# Reading a minibinder interface on an Mrr domain

A methionine on a target helix sat at the heart of this site, its flexible, nonpolar side chain close to a tyrosine and a leucine. The target was a type IV restriction endonuclease Mrr domain-containing protein from Hyphomicrobiales, and the binder was a 66-residue minibinder. All structures and outcomes here were predictions from a model, and real binding may differ.

Target sequence: MISEDKYIEMLAAALQRATIPDADVQWNVKVGTRQFDVLATIAAGMHKILIGYEVKNKTRPVAVDAIDAFVTKTRDAGVNKAVFVSRSGFQSGAITVAAKHNIDLFQIDLLPDGLPGVSKT

Starting binder: SAKRKRLKRTIRIVMREFKKQEKLYKKKGDKKNLKEYKKDVKGVKKIFKKMLRKNGVKVSEVKELN

The two are predicted to dock like this:
Amino acid sequence: MISEDKYIEMLAAALQRATIPDADVQWNVKVGTRQFDVLATIAAGMHKILIGYEVKNKTRPVAVDAIDAFVTKTRDAGVNKAVFVSRSGFQSGAITVAAKHNIDLFQIDLLPDGLPGVSKT
Amino acid sequence: SAKRKRLKRTIRIVMREFKKQEKLYKKKGDKKNLKEYKKDVKGVKKIFKKMLRKNGVKVSEVKELN
């Protein structure tokens, strides 16, 4: 039986790919020494745009330290757009830091029918 | 109903994206990730079929689950 964590991760990745139909999406991928849960690559002519995703399926809201680490990871990997997805949401300090670094924050949760609901924070 | 339509639409979208990812693993020759991914997709299919039945939708109405 697939775990609930894996189910949410797969649906989140699938729905994100569906919003970017020309993207090459990879799961659990390394860029240099940095590991990303999801990496989307969009070809823009001869250029590539990298969108890096972190997905946290924890019971507590994401704190500043997780956002700080993600900022460093995305900068080191040369990611053009950073997206952080959380099931339990984000602490206010984390929201402030993410906004400062232009990181999009999304909350994902299972609706009563078992499908994911995604909202931007 | 609107709920049944939303379920079918969402399941179709997700299953089509899973197929795209399977094709990418095949193109890259990534047999290990393809095998693991197919196992996980089977798990999601079981959940989707259960959701459809619970909501009075025949699994046959969503061809992407075949």

At the start, the binder's F18, Y37, D40 and V44 surrounded that methionine, target M10. The binder's first helix also ran past target A14, R17 and A18, while its second covered target Y7 and L11. Both reached target L115.

Each candidate carried mutations in the binder and was compared with the reference, the best design up to that point. Mutations were carried forward only when a candidate became the new reference.

## The faces of the two binder helices

Candidate 1 changed L to I at position 7, F to W at 18, Q to H at 21 and F to Y at 48. It came out far behind in the prediction. The model could not place it reliably, leaving no new contacts to inspect. Binder F18 had rested on target M10 and A14, and binder F48 on target Y7 and L11, where extra bulk or a hydroxyl may have fitted poorly.

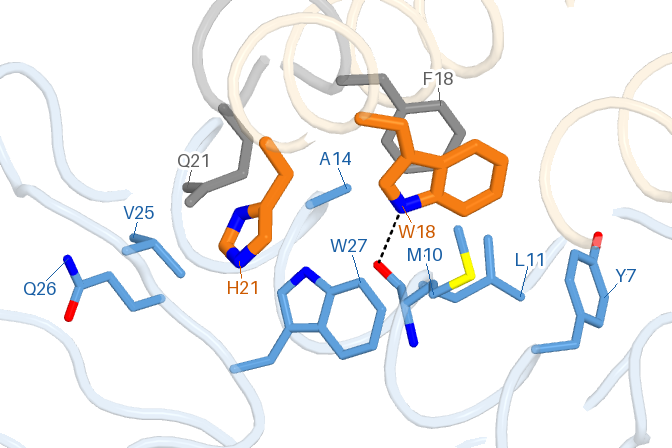
Q to H at 21 and F to W at 18 near target M10, A14 and W27, with old side chains gray, new ones orange and target residues blue. Here and below, any dashes link polar atoms that lie close in one sampled model; the discussion ignores those that don't recur across predictions.

Candidate 2 combined E to Q at position 17, D to L at 40, G to D at 43 and M to H at 51. It came out ahead and became the reference. Binder Q17 kept its packing but gave up the salt bridge to target R17. Binder L40 added target I2 to its contacts with K6 and M10, and binder D43 hydrogen-bonded to the I2 backbone. Binder H51 shifted from target L115 toward D113. Better coverage of the target's N-terminus was a plausible benefit, though no mutation was isolated.

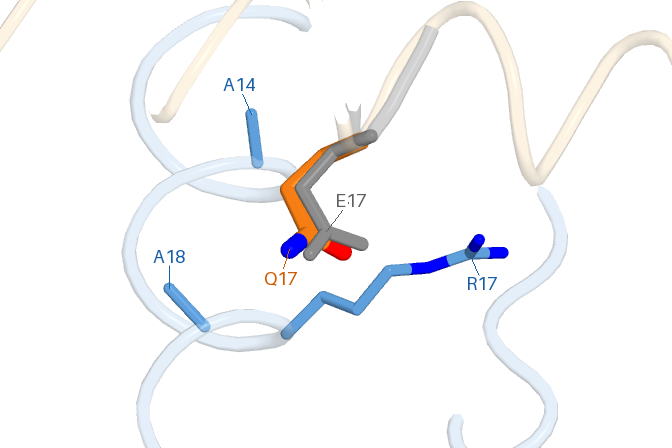
E to Q at 17 beside target A14, R17 and A18.

With Q to G at position 17, F to L at 18, I to L at 47 and F to L at 48, candidate 3 fell far behind. Glycine scarcely reached the target helix, binder L18 lost target M10, and binder L47 lost target M1. Binder L48 only grazed target Y7 and L11. Leucine preserved nonpolar character, but apparently lacked the reach of the rings.

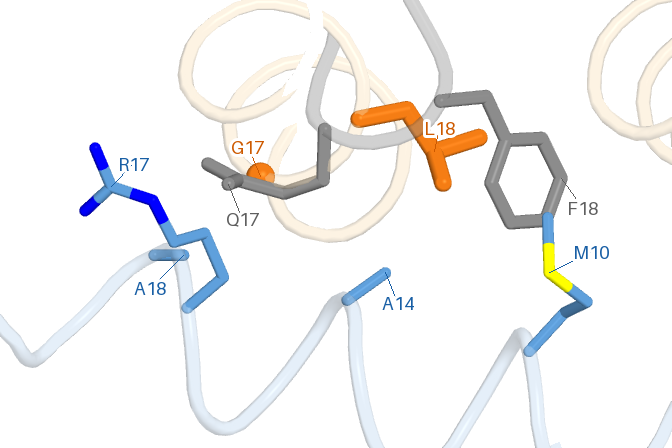
Q to G at 17 and F to L at 18 facing target M10, A14, R17 and A18.

Candidate 4 took L to I at position 7, F to H at 18, Y to M at 37 and F to Y at 48. The prediction put it far behind, with no dependable placement. Binder Y37 had lain against target M10 and W27. Removing that ring while making both phenylalanine positions more polar may have disrupted the hydrophobic center.

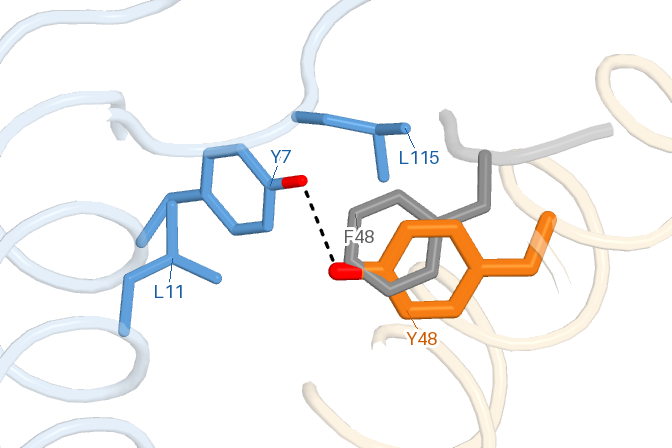
F to Y at 48 near target Y7, L11 and L115.

## Around target R17 and the neighboring strand

A single mutation, Q to N at position 21, left candidate 5 behind the reference. The glutamine had hydrogen-bonded to target R17 and packed against V25 and W27. Asparagine retained only W27, although binder K20 now leaned on target R17. Both side chains end in an amide, so the missing methylene suggested that reach mattered here.

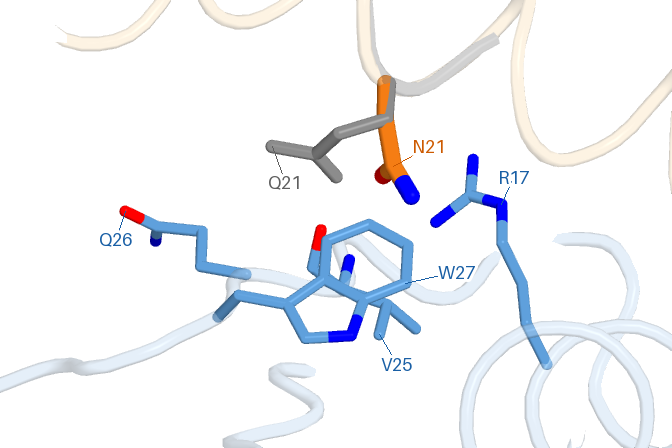
Q to N at 21 among target R17, V25, Q26 and W27.

Candidate 6 brought K to Y at position 20, V to H at 41, D to E at 43 and F to L at 48. It finished far behind, and its position on the target was uncertain. Binder K20 and V41 had made only marginal contact. Lengthening binder D43 might have spoiled its bond to the target I2 backbone, and shrinking binder F48 might have uncovered target Y7 and L11.

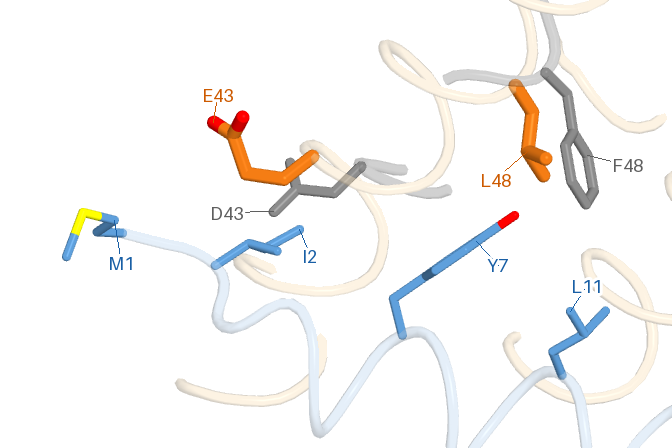
D to E at 43 and F to L at 48 with target M1, I2, Y7 and L11.

In candidate 7, the mutations were F to R at position 18, Q to E at 21, Y to I at 37 and N to F at 55. This design also came out far behind, without a trustworthy bound arrangement. Arginine introduced charge where a ring had covered target M10 and A14, a likely cost. Glutamate could in principle pair with target R17, but there was no structural evidence that it did.

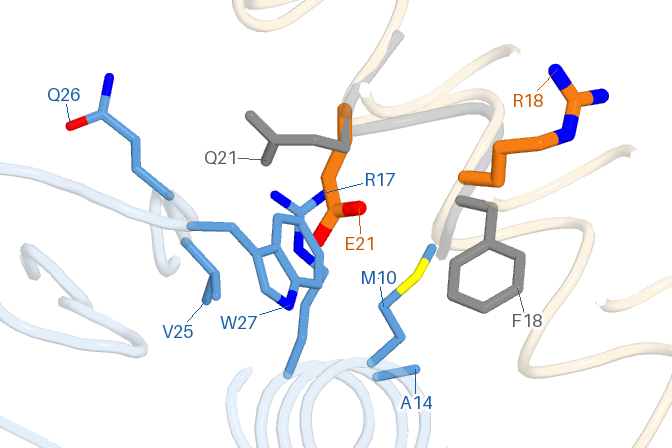
Q to E at 21 and F to R at 18, laid onto the earlier design's pose, near target M10, A14, R17 and W27.

Candidate 8 carried only K to Y at position 20. It came out far ahead in the prediction and took over as the reference. Lysine had merely brushed target R17, whereas tyrosine packed against target D24 and hydrogen-bonded to it. Binder Q17 gained a bond to the target V25 backbone, binder Q21 reached target Q26, and binder I13 met target A18. Some helix contacts were lost, including the bond from binder Q21 to target R17.

The tyrosine seemed to draw the binder toward the strand, where backbone groups offered hydrogen-bond partners. Its result also suggested that candidate 6 had suffered from its other mutations.

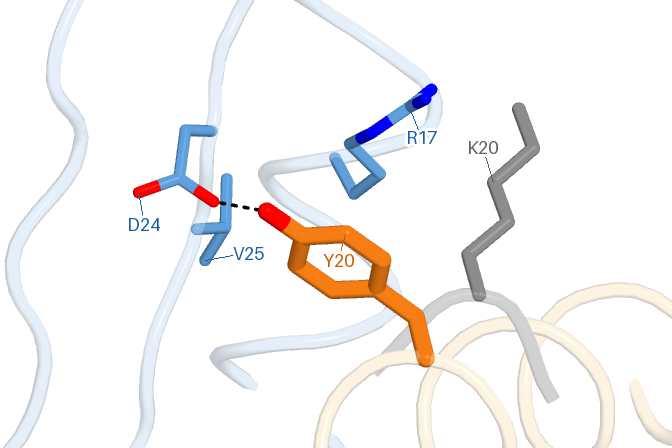
K to Y at 20 beside target R17, D24 and V25.

## The strand and the edges of the site

Candidate 9 changed I to V at position 13, Y to K at 20, D to G at 43 and H to L at 51. It dropped far behind. Binder K20 did not reach target D24, and binder Q17 and Q21 lost their bonds to the strand backbone. Binder V13 and G43 made only faint contact. Binder L51 packed on target G114 and L115, but could not keep histidine's hydrogen bond to the D113 backbone.

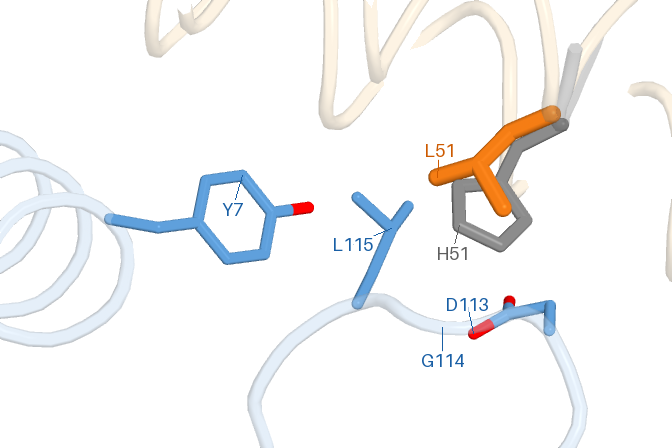
H to L at 51 near target D113, G114 and L115.

Candidate 10 joined I to L at position 13, Q to E at 21, L to F at 24 and D to V at 43. The model placed it far behind and found no convincing docked structure. Binder Q21 had bonded to the target W27 backbone, and binder D43 to that of target I2. Glutamate lacks the amide's donor group and valine has no polar group on its side chain, so both bonds were at risk.

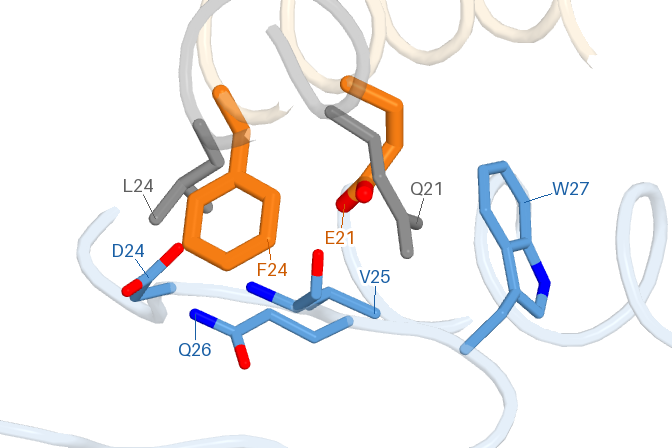
Q to E at 21 and L to F at 24 along target D24, V25, Q26 and W27.

Y to K at position 20, L to D at 40, D to G at 43 and H to Q at 51 put candidate 11 far behind. Binder D40 formed a salt bridge with target K6 but lost leucine's packing on I2 and W27. The other new side chains hardly met the target, and hydrogen bonds to target I2, D24, V25 and D113 disappeared. An added charge pair evidently did not make up for these losses.

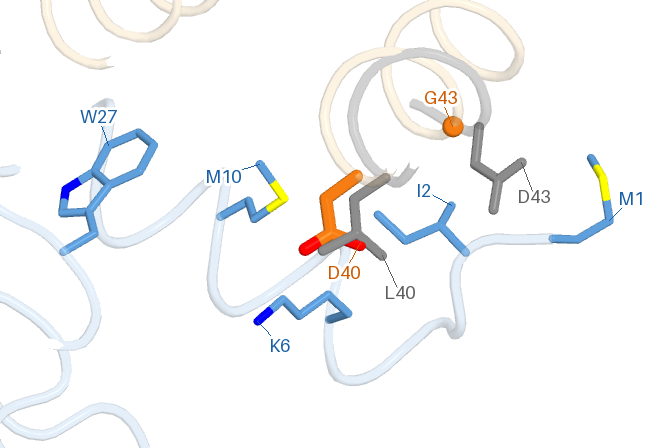
L to D at 40 and D to G at 43 with target M1, I2, K6, M10 and W27.

Candidate 12 introduced Q to H at position 21, L to A at 24, F to H at 48 and N to Q at 55. It trailed far behind, with no reliable model of the complex. Binder Q21 and L24 had both rested on target Q26. Binder F48 had spanned target Y7, L11 and L115, a largely nonpolar patch that probably suited histidine less well.

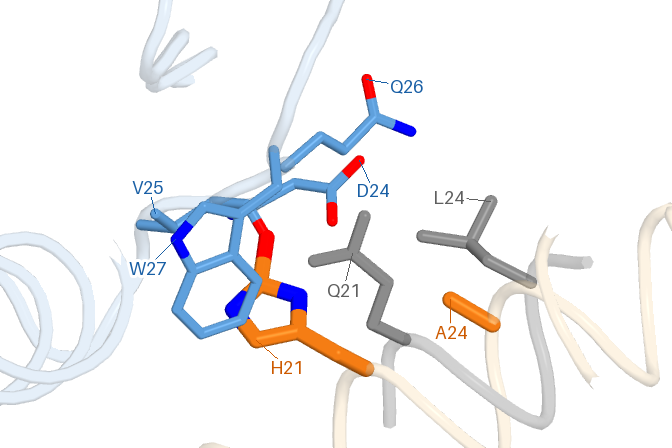
Q to H at 21 and L to A at 24 facing target Q26 and W27.

For candidate 13, the mutations were L to V at position 7, I to Q at 13, F to L at 18 and Y to M at 20. It ended far behind. Binder V7 still packed on target D113 and L115, but binder Q13 and L18 only skimmed the target helix. Binder M20 settled on target R17 instead of D24, and the bonds to the strand backbone vanished. Like lysine, methionine appeared unable to stand in for the ring and its hydroxyl.

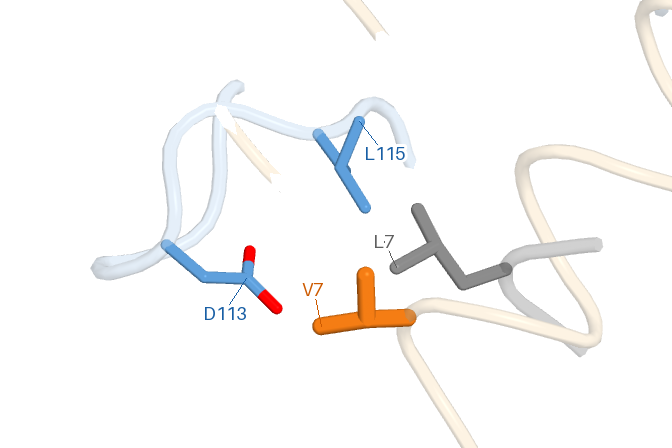
L to V at 7 beside target D113 and L115.

Candidate 14 comprised I to V at position 13, F to L at 18, L to M at 24 and K to L at 28. It came out far behind. Binder L18 still packed on target M10, while binder V13 loosened from target A18 and binder M24 from target Q26. Binder L28 had no lasting partner. These modest losses did not fully explain so large a drop.

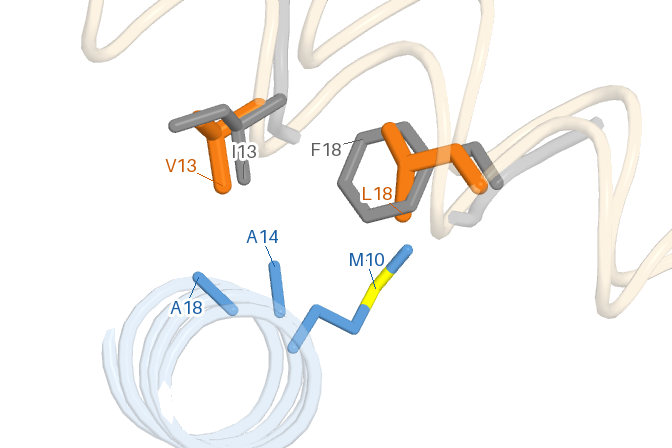
I to V at 13 and F to L at 18 near target M10, A14 and A18.

## The patch around target I2, Y7 and M10

Candidate 15 tried I to V at position 11, V to A at 14, K to R at 28 and L to F at 40. It came out roughly level, and the reference stayed. Binder F40 met the same target residues as leucine: I2, K6, M10 and W27. Binder R28 gained a hydrogen bond to target Q26, while binder A14 loosened from target L11 and A14, and binder V11 had no consistent contact. Small gains and losses may have cancelled.

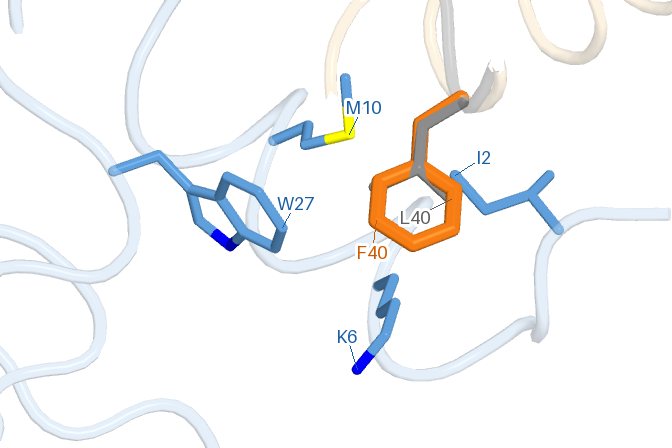
L to F at 40 among target I2, K6, M10 and W27.

Candidate 16 changed M to Q at position 15, L to D at 24, V to I at 44 and K to P at 58. It moved ahead in the prediction, becoming the reference. Binder V44 had packed only on target Y7, whereas isoleucine also reached I2, M10 and L11. Binder D24 stayed against target Q26, to which binder Q21 gained a hydrogen bond. Positions 15 and 58 stayed clear of the target. Fuller packing at 44 was an attractive explanation, but it was not tested alone.

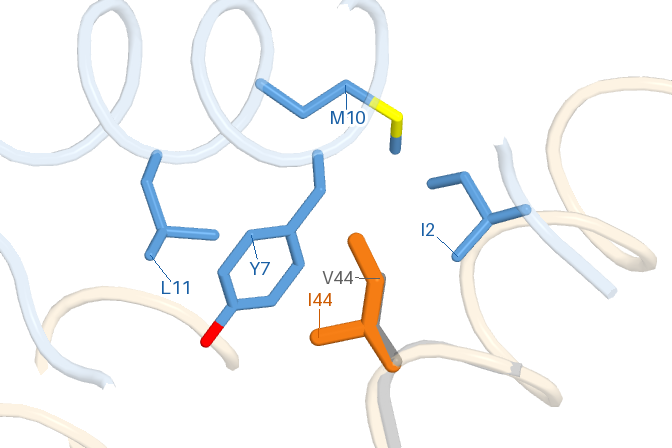
V to I at 44 facing target I2, Y7, M10 and L11.

With L to E at position 7, T to S at 10, L to F at 40 and I to F at 44, candidate 17 landed far behind. Binder E7 lost target L115 and lay near target D113, where like charges might repel. Binder S10 and both phenylalanines kept their predecessors' partners, but binder D43 lost its bond to the target I2 backbone. Two neighboring rings may have crowded this patch.

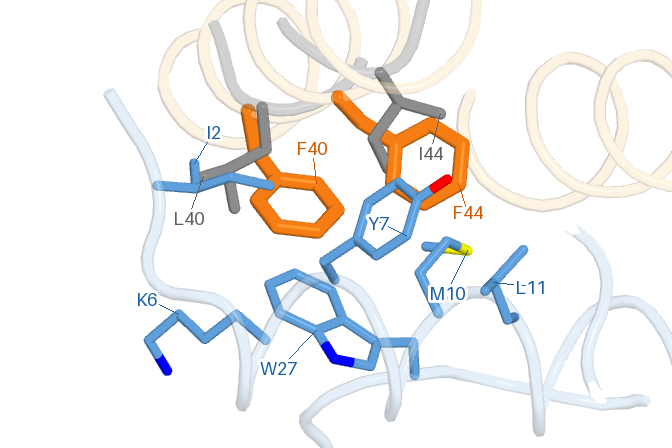
L to F at 40 and I to F at 44 with target I2, K6, Y7, M10, L11 and W27.

Candidate 18 contained R to Q at position 6, Q to G at 17, V to M at 41 and I to L at 47. It came out far behind and could not be positioned with confidence. Binder R6 had formed a salt bridge with target D113, and binder Q17 had bonded to the target V25 backbone. The replacements removed the groups responsible, and glycine may also have destabilized the helix.

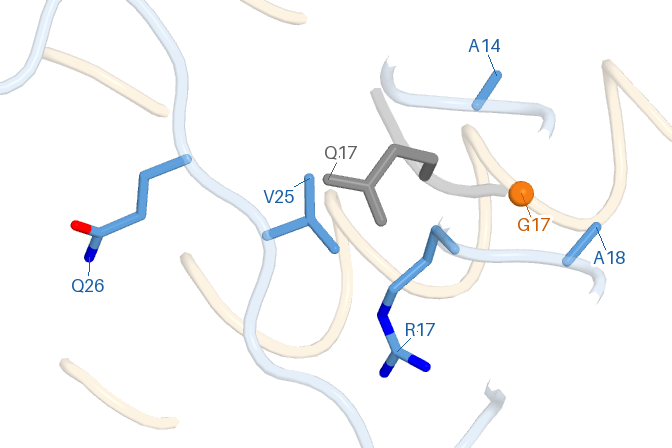
Q to G at 17 near target A14, R17 and V25.

## The whole interface

Candidate 16 was the best design overall, far ahead of the start in the prediction and with a confidently modelled interface. It combined the mutations of candidates 2, 8 and 16.

Final binder: SAKRKRLKRTIRIVQRQFKYQEKDYKKKGDKKNLKEYKKLVKDIKKIFKKHLRKNGVPVSEVKELN

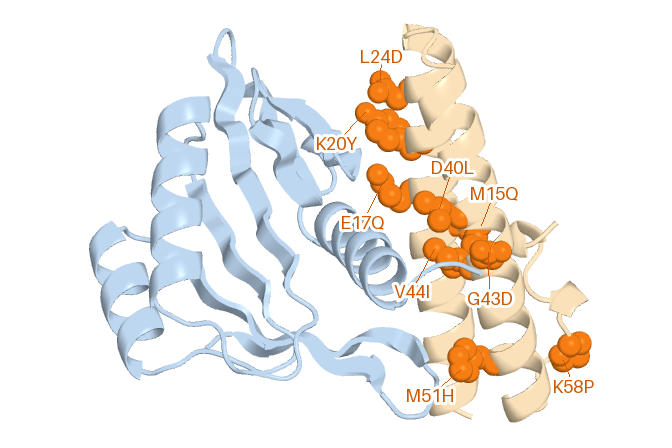
The final complex, with the target pale blue, the binder pale orange and side chains that differ from the start as orange spheres.

The predictions favored a nonpolar center over target I2, Y7, M10 and L11. In the binder, this meant phenylalanine at 18 and 48, tyrosine at 37, leucine at 40 and isoleucine at 44. Binder L7 and I13 extended the packing to target L115 and A18.

Around that center, they favored polar groups with the right reach. The clearest evidence, from single mutations, supported tyrosine at 20 for target D24 and glutamine over asparagine at 21. Binder Q17, Q21, D43 and H51 bonded to the target backbone at V25, W27, I2 and D113 respectively, and binder R6 paired with target D113.

The changes to avoid were those that replaced the central rings, put charge on nonpolar contacts or stripped away backbone hydrogen bonds, particularly with glycine. Most of these came in groups, so their individual costs to predicted binding remained uncertain.